The target was ribosome-binding factor A from Eubacteriales.

Target sequence: MAKHRAFRLAESIKAEVAQMIREDIKDPRLGFVTVTDVEVADDLRHAKIFVSVLGTEEEMKSSLDVLNKASGYLRSELGKIISLRYFPEITFKYDQSIEHGAHISKLLREVGAKGESSDGQDDE

Starting binder sequence: SEKERIEIKKRQFEEHYKLYKEIHARGERLKAKGLLSEEILRLYERYDNFMNNLIPDFEEIIANQ

Predicted complex (target, then binder):
């Protein structure tokens, strides 16, 4: 019951919100955003919209700030499309599971420096 | 303006896409050598998939010029 409704609502939000962000939010601080998941609370009063953002951590934080400042507008527009008696409050969260490019680059360079230099060459 | 906004997004994407190409080349090389731990491989592959999901969006933006 409530869990099935929350899951279906989350799928509906996920289907609609990415395009709405691309088309409706004109703030130049908003980067390239991918919606990775949506979680709706069982009481249907709050939804978390998880995003990943192209760029540095600073660019990600700027985009997240823009999205959360627009959350009231986006909630209103989603409510028109999804047609619920009460549409949940929305909050954008950064998706912790996807690393920034600079961090991945550093990790791979560190692995390469250690693994490739010790990769079967002991000169002592 | 809308034209300026699109141009800013284009430059941002191109800068990060250049970094992505470098990461992908290094990551695939290290993966082929078996040098990536399971944890680093997972992080790399999630990043690689994220960037691949953005390419169609960027191509759509450019095509609408």

All structures and binding outcomes here are in silico predictions, not measurements.

Step 1 was Glu22Arg, in the binder's first helix, where Glu22 only grazed target Arg109. For predicted binding, the mutation was neutral, and the starting design was retained. Arg22 brushed target Asp123 instead. Neither side chain was much engaged, which probably explained why the charge reversal was tolerated.

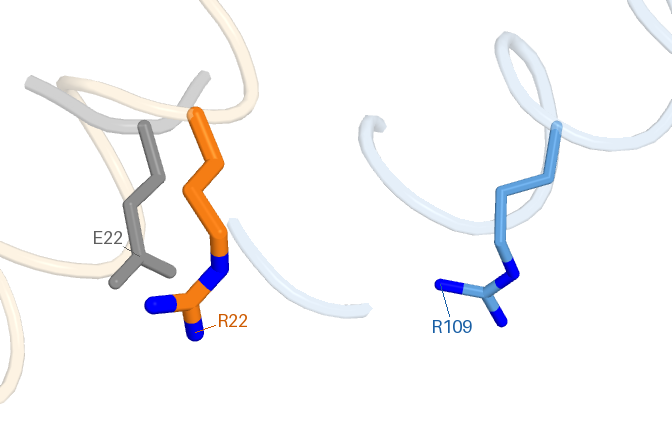
Glu22Arg near target Arg109, with the old side chain in gray, the new one in orange and target residues in blue. These views use one predicted model apiece and draw its polar contacts as dashes; the text follows the consensus of the predictions, so the two can differ.

Step 2, Glu2Asp, shortened an N-terminal residue in marginal contact with target Lys26. The variant was expected to bind about as well as the starting design and was not kept. Asp2 had no stable partner, suggesting that the contact had contributed little.

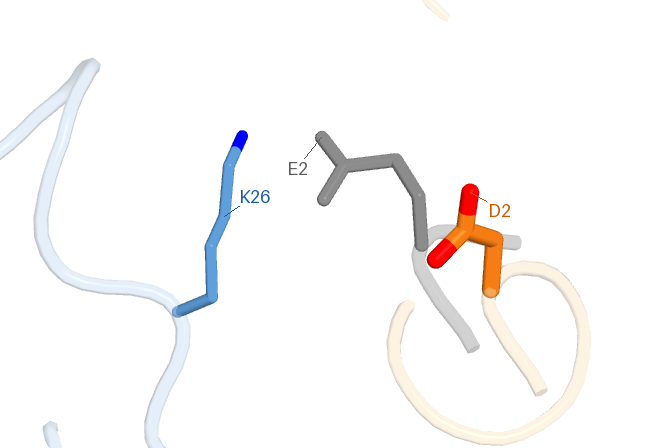
Glu2Asp near target Lys26.

Step 3 introduced Phe58Tyr+Ile61Phe in the second helix, where Ile61 rested on target Phe32 and Phe58 just reached it. The result was a tighter predicted binder than the starting design and became the best design so far. Both new rings packed against target Phe32. Fuller aromatic packing was a plausible cause, although neither mutation could be credited alone.

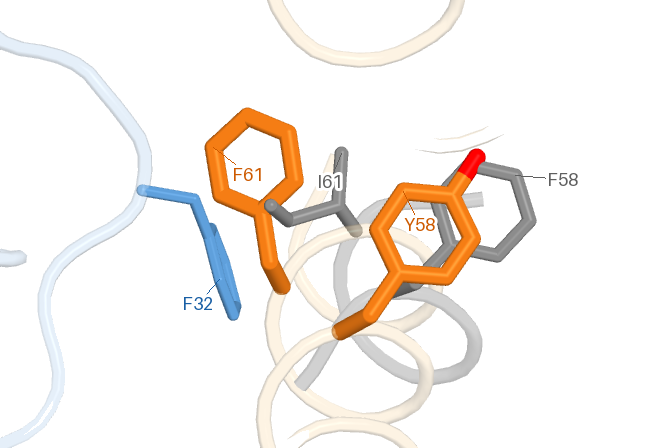
Phe58Tyr+Ile61Phe around target Phe32.

Step 4, Tyr47Val, replaced a second-helix ring that lay against target Gly101 and Ile104. With this mutation, the binder was predicted to bind more loosely, so Tyr47 stayed. Val47 retained only the Ile104 contact, and binder Tyr44 lost target Leu108. Valine was probably too short to cover the surface that glycine leaves open on the target helix.

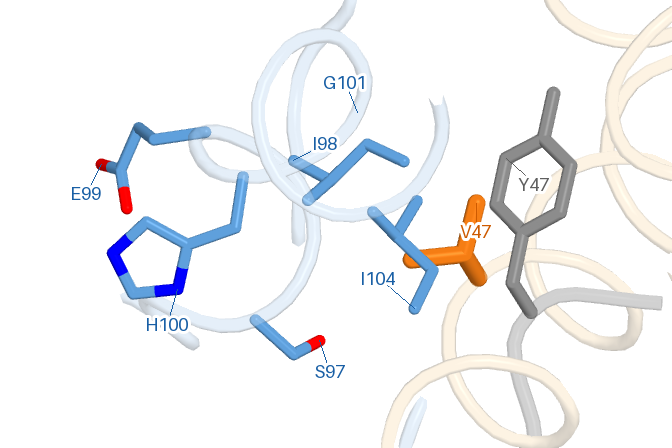
Tyr47Val beside target Ser97, Gly101, Ile104 and their neighbours.

Step 5, Phe61Thr, put a small polar residue in place of a ring packed on target Phe32. In terms of computed binding, it was neutral and was not adopted. Thr61 still met Phe32, so a ring at position 61 seemed dispensable in this background.

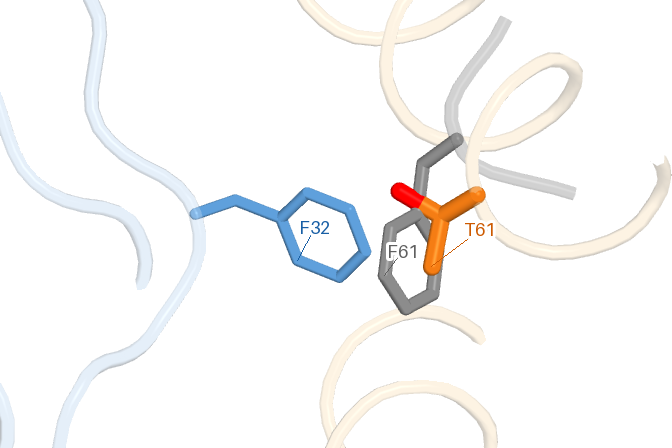
Phe61Thr beside target Phe32.

Step 6 was Arg5Trp in the first helix. Arg5 lay against target Lys26 and Pro28, with its positive charge close to that of the lysine. The variant was expected to match the best design so far, which remained unchanged. Trp5 touched the same residues without the charge, suggesting that any repulsion had cost little.

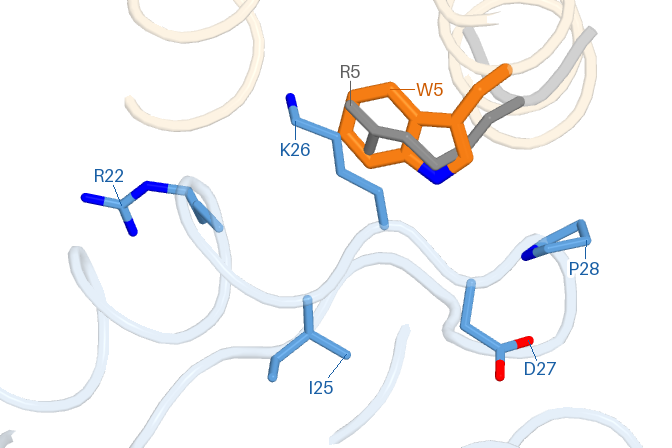
Arg5Trp near target Lys26, Asp27 and Pro28.

Step 7, Arg5Trp+Arg26Gln, removed two first-helix arginines that sat near like charges: Arg5 on target Lys26 and Pro28, and Arg26 on target Leu108 and Arg109. The resulting binder was modelled as about as tight as the best design so far and was set aside. Trp5 contacted target Lys26 and Asp27, Gln26 kept only Leu108, and binder Arg29 and Leu30 lost target Glu116. Reduced repulsion may have balanced the lost contacts.

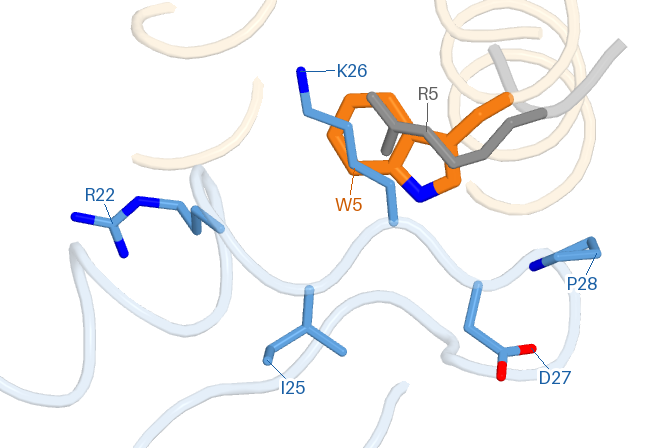
The Arg5Trp mutation of step 7, near target Lys26, Asp27 and Pro28.

Step 8, Gln12Lys, altered a first-helix residue that lightly touched target Gly31, Phe32, Leu54 and Glu59. On this binder, the mutation left predicted binding essentially unchanged and was not kept. Lys12 only skimmed target Pro28 and Glu59, so the added charge apparently found no firm salt bridge.

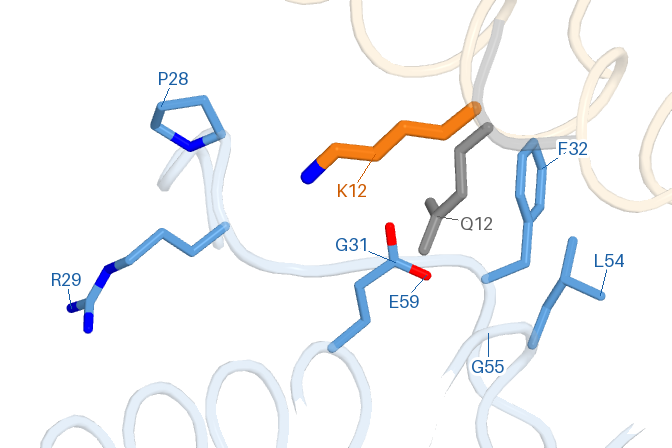
Gln12Lys among target Pro28, Gly31, Phe32, Leu54 and Glu59.

Step 9 was Leu36Ser+Arg46Val. Leu36, in the loop between the binder's helices, grazed target Leu108 and Val111, while Arg46, in the second helix, packed against target Ser97. For predicted binding, the pair was severely detrimental and was rejected. The variant could not be placed reliably on the target, so no new contacts could explain the loss. Serine may have removed hydrophobic support from the loop, or valine may have weakened the helix, but the two effects were not separated.

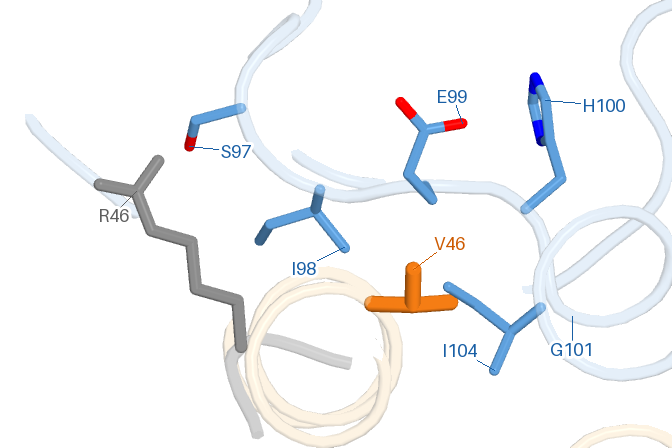
Arg46Val near target Ser97 and its neighbours, with the variant laid onto the earlier design's pose.

Step 10, Met51Ser, shortened a second-helix side chain that rested on target Leu54. The variant was expected to bind more tightly than the best design so far and was carried forward. Ser51 made no lasting target contact, but binder Lys9 gained target Gly31, binder Arg11 formed a salt bridge with target Glu59, and binder Gln12 hydrogen-bonded to the backbone of target Phe32. Binder His16, Leu43 and Leu54 lost packing on target Gly55, Glu99 and Phe32, respectively. The benefit seemed indirect, with less bulk perhaps letting the first helix settle differently.

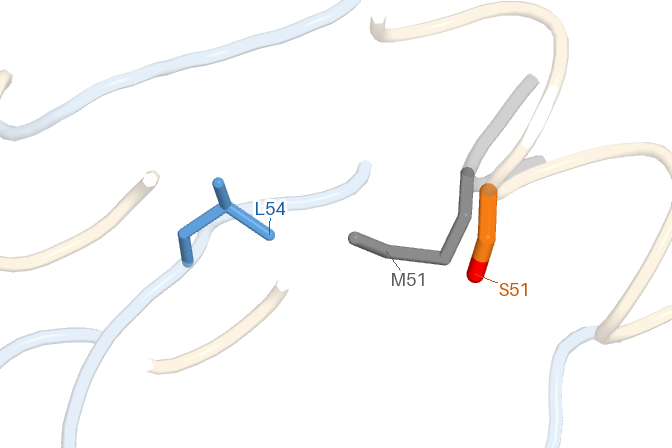
Met51Ser beside target Leu54.

Step 11 was His16Tyr+Gly27Ala in the first helix, where His16 contacted target Leu54 and Gly27 scarcely reached target Leu108. This gave a looser predicted binder than the best design so far and was dropped. Tyr16 moved to target Ile98 and Ala27 met Leu108, while binder Ile23, Tyr44 and Arg46 lost target Ile104, Leu108 and Ser97, respectively. Added bulk at either site may have disturbed the fit along the target helix.

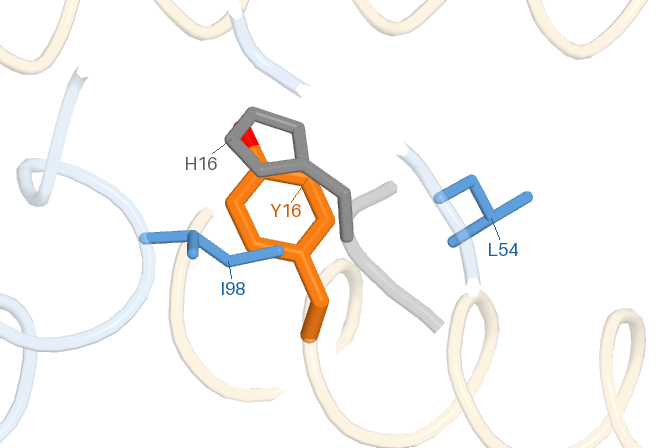
His16Tyr with target Leu54 and Ile98.

Step 12, Phe61Val, returned to the ring packed against target Phe32. With valine there, the binder was computed to bind more loosely, and Phe61 was retained. Val61 touched target Arg22 instead, and the first-helix contacts gained in step 10 disappeared. The similarly sized threonine had been tolerated while staying on Phe32, so losing that contact, or the different background containing Ser51, probably mattered more than size alone.

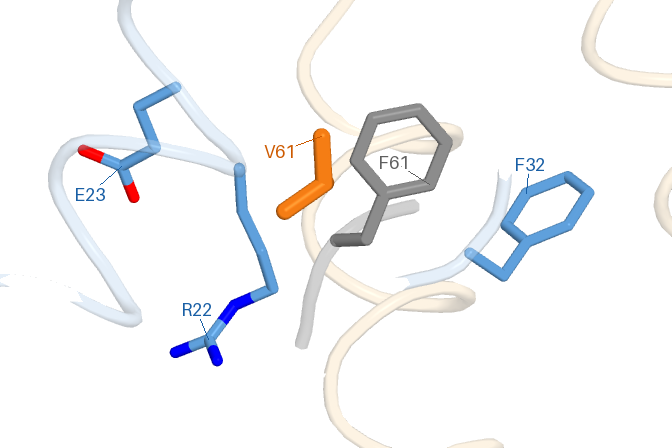
Phe61Val with target Arg22, Glu23 and Phe32.

Step 13, Ile23Glu+Tyr58Phe, changed both helices. Ile23 lay on target Gly101, Ile104 and Ser105, and Tyr58 on target Phe32. As far as modelled binding went, the pair was detrimental and was not kept. Glu23 formed a hydrogen bond with target Ser105 and a salt bridge with target Arg109 but left Gly101 and Ile104, and Phe58 had no stable contact. Binder Arg11 and Gln12 also lost target Glu59 and Gly55, respectively. The new polar bonds apparently did not repay the lost packing, though either mutation could have been responsible.

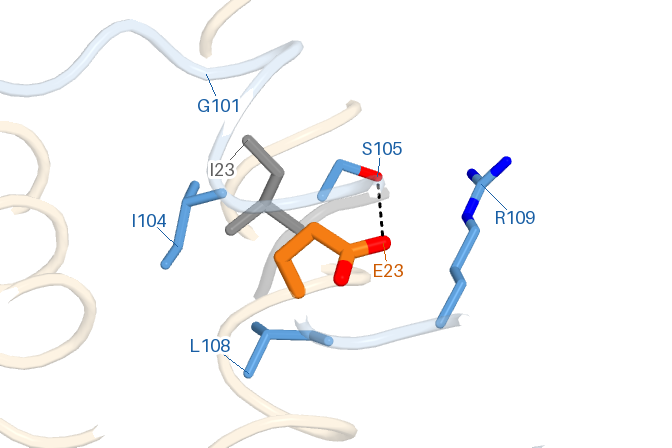
Ile23Glu facing target Gly101, Ile104, Ser105, Leu108 and Arg109.

Step 14, Lys9Ile, replaced a first-helix lysine lying against target Gly31 and Phe32. The variant was predicted to bind more tightly than the best design so far and took its place. Ile9 packed on target Leu54, binder Arg5 left target Lys26 and took over the salt bridge to target Glu59 from binder Arg11, and binder Gln12 moved its hydrogen bond from the backbone of target Phe32 to that of Gly55. The gain plausibly came from pairing two aliphatic side chains while bringing Arg5 to an opposite charge.

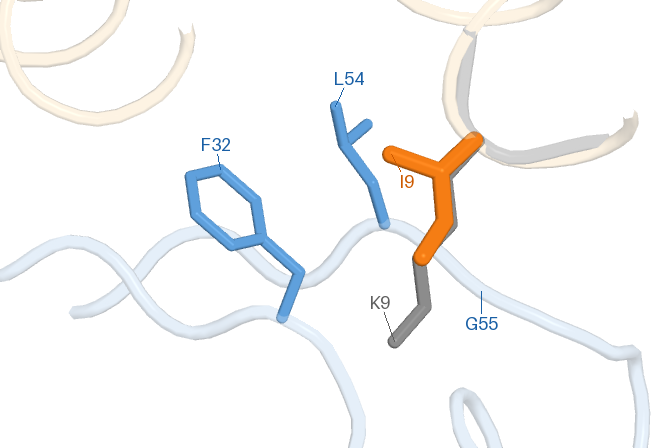
Lys9Ile near target Phe32, Leu54 and Gly55, with the old binder laid onto the new pose.

Step 15 was Arg26Ser. Binder Arg26 packed along target Leu108 and Arg109, despite sharing the latter's charge. The resulting binder was predicted to be looser than the best design so far and was discarded. Ser26 hardly reached Leu108, and binder Arg5 and Ile9 lost target Glu59 and Leu54, although new contacts appeared, including a hydrogen bond from Arg5 to the backbone of target Leu30. The packing supplied by arginine's long chain probably outweighed any repulsion.

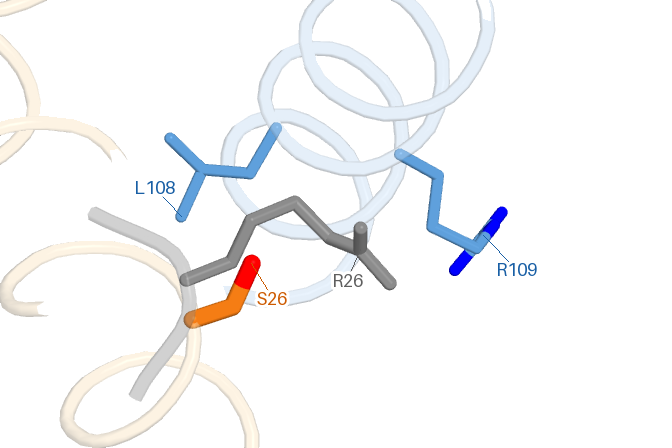
Arg26Ser beside target Leu108 and Arg109.

Step 16, Gln12Phe, removed an amide that rested on target Gly55 and hydrogen-bonded to its backbone. On this binder, the mutation was expected to loosen binding, so Gln12 stayed. Phe12 spread over target Leu54, Gly55 and Thr56, and binder Phe13 also met Leu54. However, binder Ile9 lost that leucine, and binder Asn49 lost its bond to the backbone of target Thr36. The ring could not replace the amide's hydrogen bond and may have displaced Ile9.

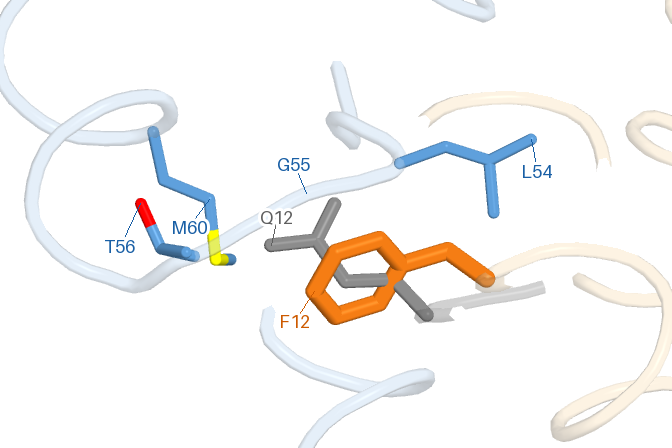
Gln12Phe near target Leu54, Gly55, Thr56 and Met60.

Step 17 was Lys33Thr+Leu35Tyr. Lys33, at the end of the first helix, formed a salt bridge with target Glu116, and Leu35, in the loop, touched target Gly115. For computed binding, the pair was strongly detrimental and was rejected. Thr33 had no steady partner, whereas Tyr35 remained on Gly115. Some packing was gained elsewhere, but binder Arg5 and Ile9 again lost target Glu59 and Leu54. The broken Glu116 bridge was a likely contributor, although its effect was not isolated from that of the bulkier loop residue.

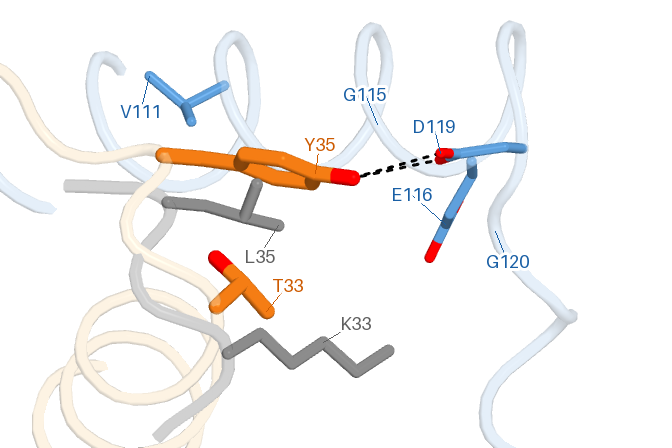
Lys33Thr+Leu35Tyr near target Val111, Gly115 and Glu116.

Step 18 applied Arg26Gln alone to the residue lying along target Leu108 and Arg109. The variant was expected to bind less tightly than the best design so far and was not adopted. Gln26 kept only Leu108. Binder Phe13, Ile23 and Leu54 gained packing, but binder Arg5 and Ile9 lost target Glu59 and Leu54. Glutamine had been tolerated alongside Arg5Trp in step 7, before those two contacts existed, so Arg26 may have mattered chiefly in supporting the later arrangement.

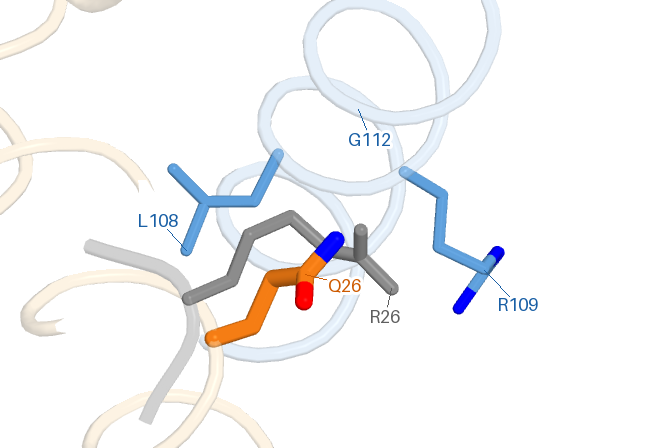
Arg26Gln beside target Leu108, Arg109 and Gly112.

The best design overall was that of step 14, which carried Lys9Ile+Met51Ser+Phe58Tyr+Ile61Phe. It was predicted to bind far better than the starting design, with a confidently modelled interface.

Final binder sequence: SEKERIEIIKRQFEEHYKLYKEIHARGERLKAKGLLSEEILRLYERYDNFSNNLIPDYEEFIANQ

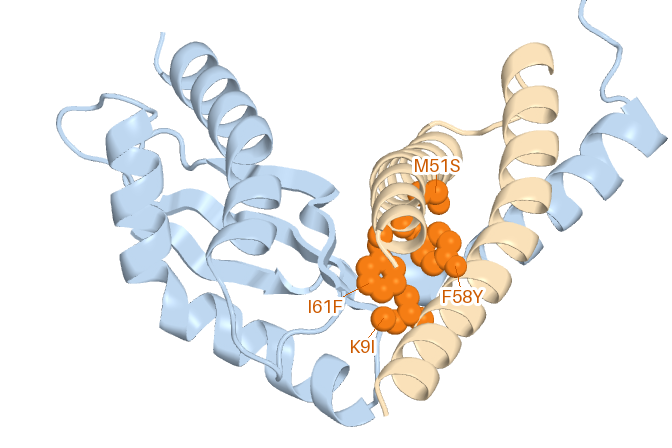
The final complex, with the target in pale blue, the binder in pale orange and the side chains that differ from the start as orange spheres.

Along the target's helical stretch from Ser97 to Glu116, the predictions favored hydrophobic and aromatic side chains, supplied by binder Leu19, Ile23, Leu30, Tyr47 and Phe50, together with the long chain of Arg26. Complementary charges accompanied this packing: binder Glu22 paired with target Arg109, and binder Arg29 and Lys33 with target Glu116.

Around target Leu54, Gly55 and Glu59, the favored binder had an aliphatic residue at position 9, a hydrogen-bonding amide at 12 and a positive charge at 5, with a small residue at 51. Binder Phe61 covered target Phe32, and the polar binder residues Asn49, Asn53 and Asp57 hydrogen-bonded to target Thr36, Lys14 and Thr34, respectively.

The predictions disfavored valine at binder positions 47 and 61, phenylalanine at 12 and, in the final background, shorter residues at 26. His16Tyr+Gly27Ala and Ile23Glu+Tyr58Phe were also unfavorable, and the largest predicted losses came from the two pairs that included a loop mutation, Leu36Ser+Arg46Val and Lys33Thr+Leu35Tyr. New contacts at a mutated site were a poor guide on their own, since both gains and losses often came with rearrangements elsewhere in the interface.